# Mutating a minibinder against a bacterial Dabb family protein

The target was a bacterial Dabb family protein: MMGMFSVQSVASSSIEASLRNEAQKVGYKTFTSPGYKWGTMKHIVLFKYAAIVTPEQKEEVIRRFMALRYSMRPGGTAPYIQSIIQGPQSSGEGAGQGYEQAFIVTFSSEGDRNYYVGAPIVNEPAYVDPQHDAFKAFVGPLLAPHGALVFDFLASSTKAYQF

The starting minibinder was: LGDFDKENPTEADLMRLSLEYVEKYKPPGSAAAVMEKVIQYLLDNGVTLSPEKKEIIRERGRQPV

All structures and binding outcomes here were predicted by computer, and none was measured.

## The first helix and the C-terminal tail

Mutating Glu23 to Asp, in the binder's first helix, gave a large predicted loss against the starting design. Glu23 had formed a salt bridge with the target's Arg64 and lain against its Phe138. Asp, one methylene shorter, kept the bridge but lost the ring contact, so reach may have mattered more than charge.

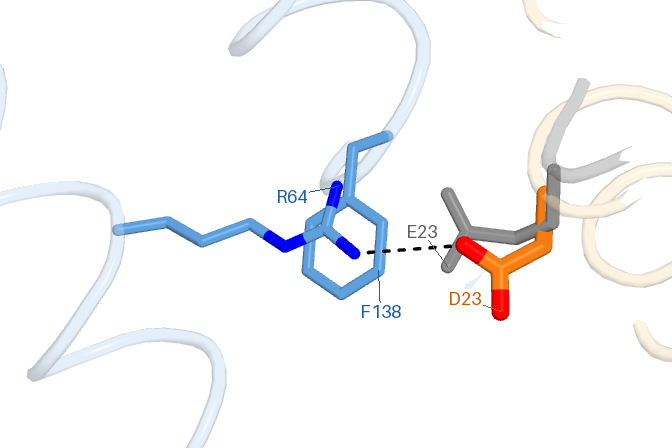
Glu23 to Asp beside target Arg64 and Phe138, with the old side chain in gray, the new one in orange and target residues in blue. These views use one predicted model apiece and draw its polar contacts as dashes; some don't hold up in repeat predictions, and the text doesn't count them.

Val65 to Leu, at the binder's C-terminus, was a predicted loss. Val65 had nestled among the target's Phe47, Phe65, His132, Phe135 and Lys136, with its backbone hydrogen-bonded to target His43. Leu kept that bond but traded Phe65 and His132 for Val139, suggesting a pocket poorly suited to a longer side chain.

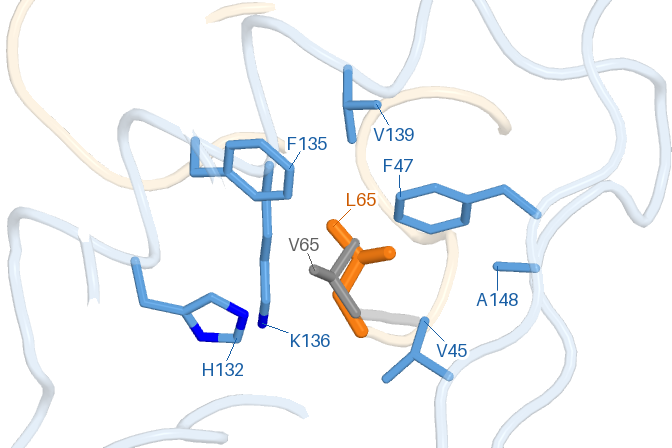
Val65 to Leu among target Phe47, His132, Phe135, Lys136 and Val139.

Next door, Pro64 to Phe brought a large predicted loss. The proline had rested on the target's strand residues Ala148 and Val150, whereas the ring lay against its Ala119 and Pro120. Binder Gln63 also lost a hydrogen bond to the backbone of target Ala144, although Val65 gained one to target His132.

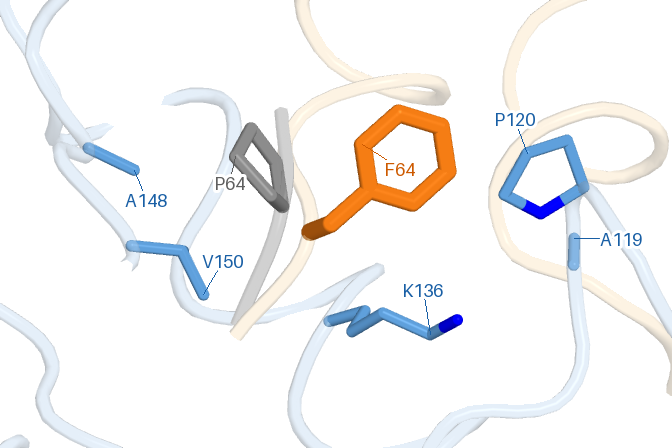
Pro64 to Phe with target Ala119, Pro120, Ala148 and Val150.

## The second helix and its flanking contacts

Met35 to Phe, in the binder's second helix, left predicted binding about the same. Both side chains covered the target's helical residues Ala137 and Pro141, though binder Ala31 lost touch with Ala137. Apparently another hydrophobic group of broadly similar size could serve here.

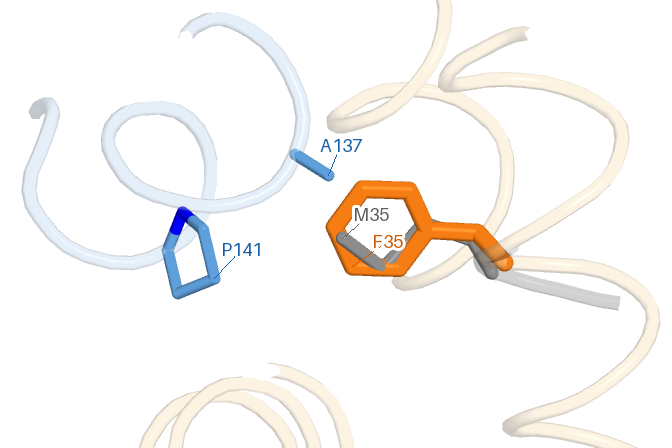
Met35 to Phe against target Ala137 and Pro141.

Back in the tail, Pro64 to Ile produced a predicted loss. Ile kept target Val150 but exchanged Ala148 for Pro120. Binder Val65 picked up target Val45, while Gln63 again lost its bond to target Ala144. Proline restricts the backbone, so replacing it may have altered how the tail lay.

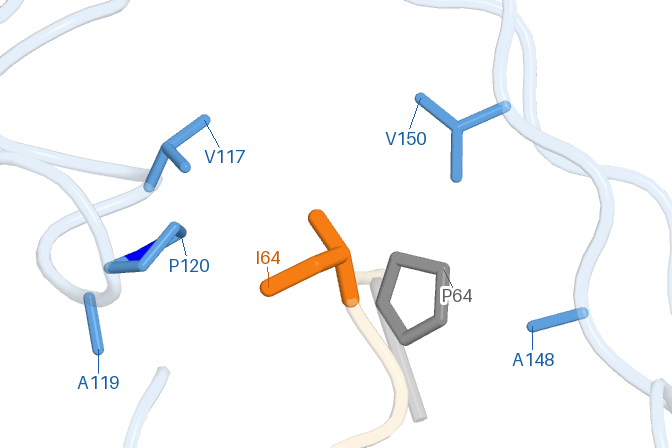
Pro64 to Ile near target Pro120, Ala148 and Val150.

A large predicted loss followed Glu11 to Lys in the binder's first helix. Glu11 had only grazed target Pro145, yet the variant could not be placed on the target with confidence. So faint a contact did not explain this, though reversing the charge might have disturbed the binder itself.

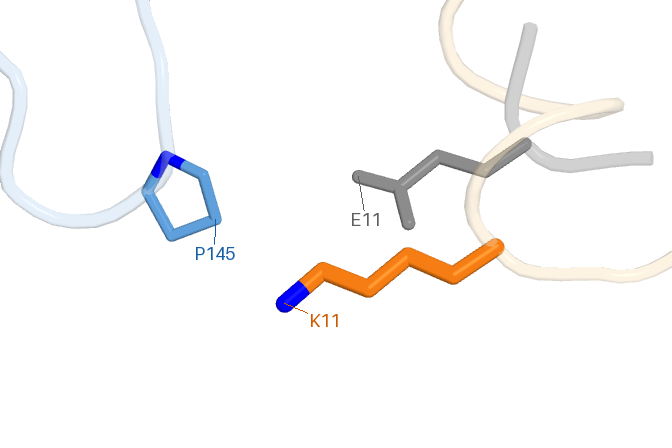
Glu11 to Lys near target Pro145.

Trimming the binder's Met35 to Ala also caused a large predicted loss. Where methionine had spanned target Ala137 and Pro141, alanine made no consistent contact. A lone methyl group was probably too short to cover this nonpolar patch.

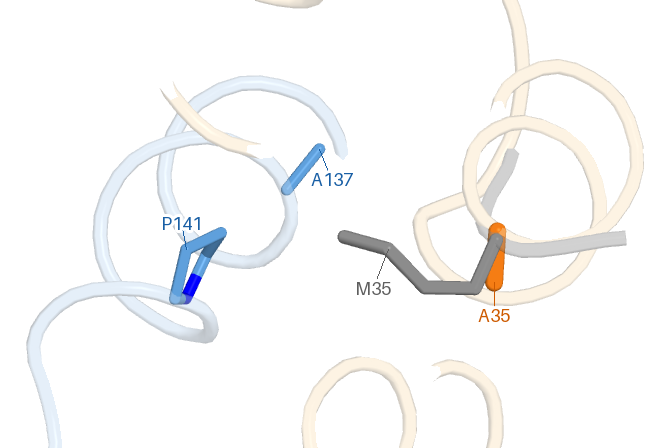
Met35 to Ala opposite target Ala137 and Pro141.

## The helix faces around target Ala137 and Pro141

Arg60 to Trp, in the binder's third helix, delivered a predicted gain and became the running best. Arginine had lain over target Gly140 and Pro141 and hydrogen-bonded to the backbone of Leu143. Tryptophan gave up the bond but kept the packing, and its flat ring plausibly suited the exposed backbone of glycine and the ring of proline. Elsewhere, binder Met15 reached target Ile52, while binder Ser18 and Glu23 lost their contacts with target Pro141 and Phe138, respectively. The Glu23 contact with Phe138 was therefore not indispensable. Trp60 was carried forward.

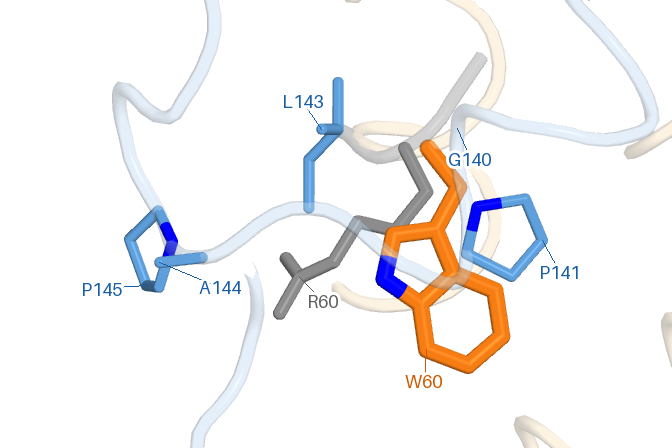
Arg60 to Trp over target Gly140, Pro141 and Leu143.

Against this new running best, Ala31 to Lys in the second helix was a large predicted loss. The small alanine had fitted closely against target Lys136 and Ala137, and with lysine no reliable binding arrangement emerged. Crowding, or repulsion from Lys136, could have been responsible.

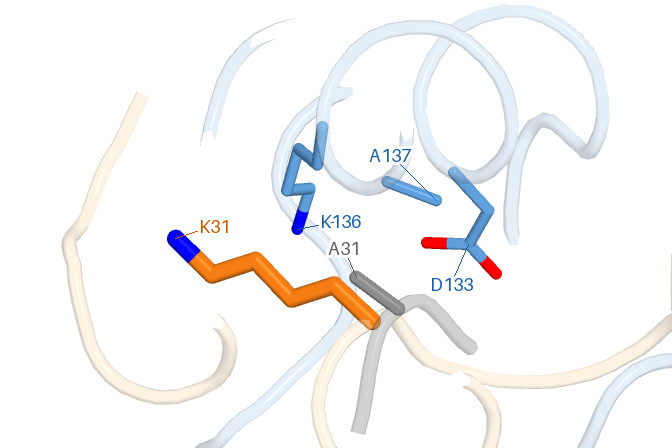
Ala31 to Lys facing target Asp133, Lys136 and Ala137.

## The tail and the second helix alongside Trp60

Pro64 to Val made no appreciable difference to predicted binding. Valine only brushed target Ala148 and Val150, and binder Gln63 lost its bond to target Ala144. New contacts, from Gln63 to target Gly140 and from binder Val65 to target Val45, may have compensated.

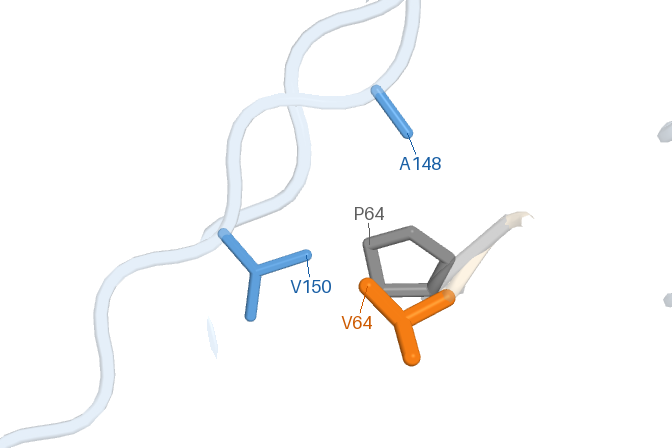
Pro64 to Val beside target Ala148 and Val150.

Pro64 to Tyr was likewise neutral in the prediction. Its ring left the strand for target Ala119 and Pro120, and its neighbors changed contacts as in the valine variant. Phenylalanine had occupied much the same spot with a large loss, a difference the contacts did not explain. The two variants differed in background as well as by a hydroxyl, since only this one carried Trp60.

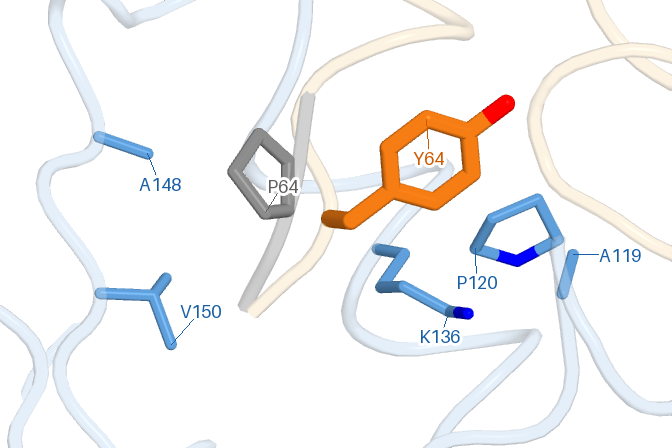
Pro64 to Tyr with target Ala119, Pro120, Ala148 and Val150.

With Met35 to Trp came a large predicted loss. The packing on target Ala137 and Pro141 gave way to a complex that could not be modelled confidently. Together with the Ala and Phe variants, this suggested a size window, with tryptophan too bulky.

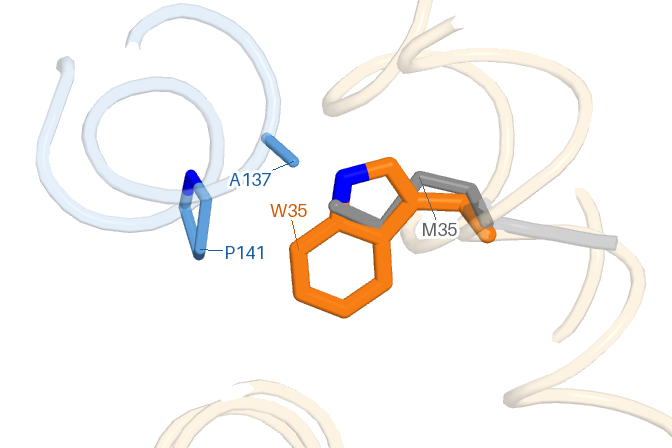
Met35 to Trp by target Ala137 and Pro141.

Ser30 to Pro, in the loop before the binder's second helix, left the prediction essentially unchanged. Both residues merely skimmed target Asp133, consistent with a peripheral position that tolerated a stiffer backbone.

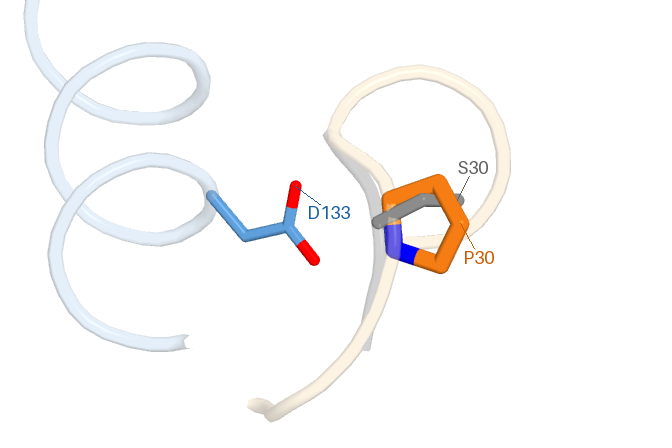
Ser30 to Pro near target Asp133.

## The C-terminal pocket and the first helix

Val65 to Ala yielded a predicted gain and joined Trp60 in the running best. Alanine no longer touched the target's Phe65 or His132 but still packed against its Phe47, Phe135 and Lys136. Its backbone kept the hydrogen bond to His43 and switched another from His132 to Tyr116, while binder Gln63 gained contact with target Gly140. The smaller side chain may have let the chain end settle more comfortably.

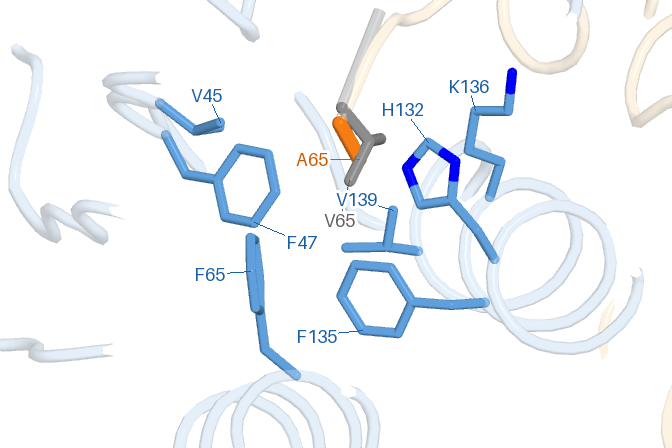
Val65 to Ala among target Phe47, Phe65, His132, Phe135 and Lys136.

Reversing a charge with Glu23 to Lys gave neither a clear predicted gain nor a loss. The salt bridge moved from the target's Arg64 to its Glu60, and both Lys23 and binder Val22 picked up target Phe138. With partners of both signs nearby, this position seemed to accept either charge on a long side chain, unlike the short Asp. Glu23 was retained.

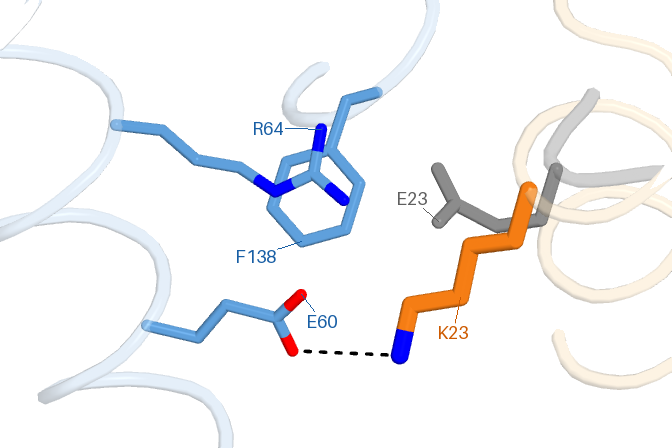
Glu23 to Lys with target Glu60, Arg64 and Phe138.

Shrinking the terminal residue further, Ala65 to Gly, resulted in a predicted loss. Glycine hydrogen-bonded through its backbone to target His43, Tyr116 and His132, but the packing against Phe47, Phe135 and Lys136 vanished. The added bond apparently could not make up for the missing methyl group and the greater flexibility.

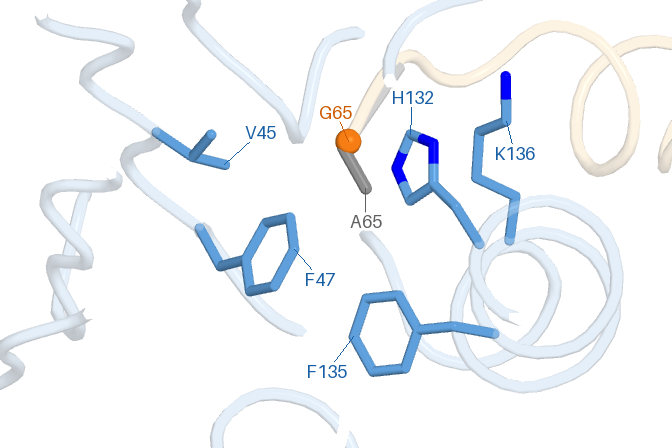
Ala65 to Gly among target Phe47, His132, Phe135 and Lys136.

For Leu19 to Phe, in the binder's first helix, the outcome was a predicted loss. Leucine had contacted target Phe138, Pro141 and Leu142. Phenylalanine retained only Phe138, although binder Ser18 regained Pro141. The branched aliphatic side chain probably matched this uneven surface better than a flat ring.

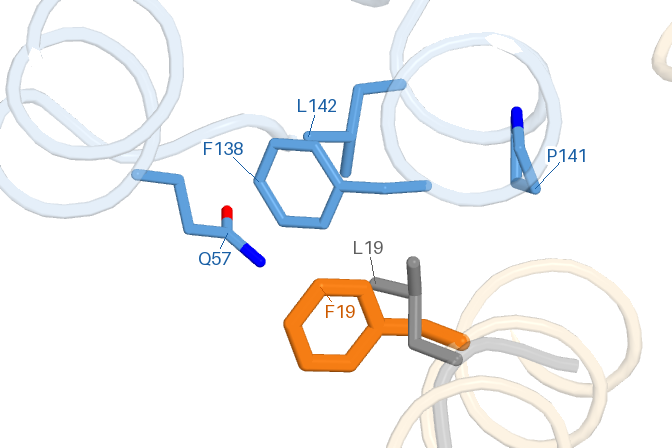
Leu19 to Phe against target Phe138, Pro141 and Leu142.

## The whole interface

The best design overall combined Arg60 to Trp with Val65 to Ala, giving a confidently modelled interface and a large predicted gain over the start.

Its sequence was: LGDFDKENPTEADLMRLSLEYVEKYKPPGSAAAVMEKVIQYLLDNGVTLSPEKKEIIREWGRQPA

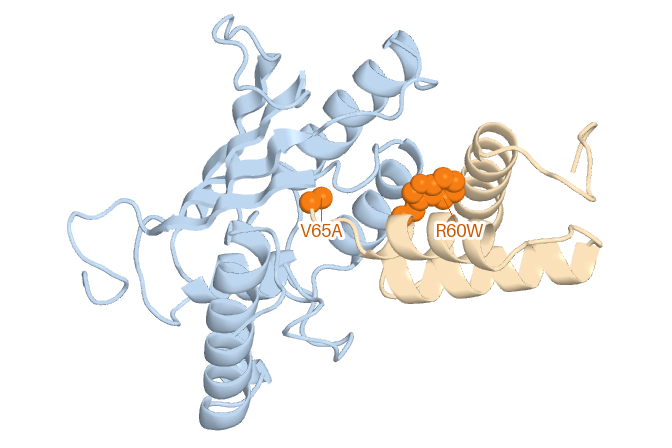
The final complex, with the target in pale blue, the binder in pale orange and the side chains that differ from the start as orange spheres.

The predictions favored close nonpolar coverage of the target helix from Lys136 to Leu142. On the binder, that meant leucine at 19, a small residue at 31, methionine or phenylalanine at 35 and tryptophan at 60. Met15, Val22 and Val34 added packing but were never varied. Position 23 suited a long charged residue of either sign.

In the tail, the predictions favored alanine at 65, with its methyl against the target's Phe47 and Phe135 and its backbone bonded to His43 and Tyr116. No replacement improved on binder Pro64, although valine and tyrosine were tolerated alongside Trp60.

The binder substitutions the predictions disfavored were lysine at 11 or 31, phenylalanine at 19, aspartate at 23, alanine or tryptophan at 35, leucine or glycine at 65 and, at least alongside Arg60, phenylalanine or isoleucine at 64.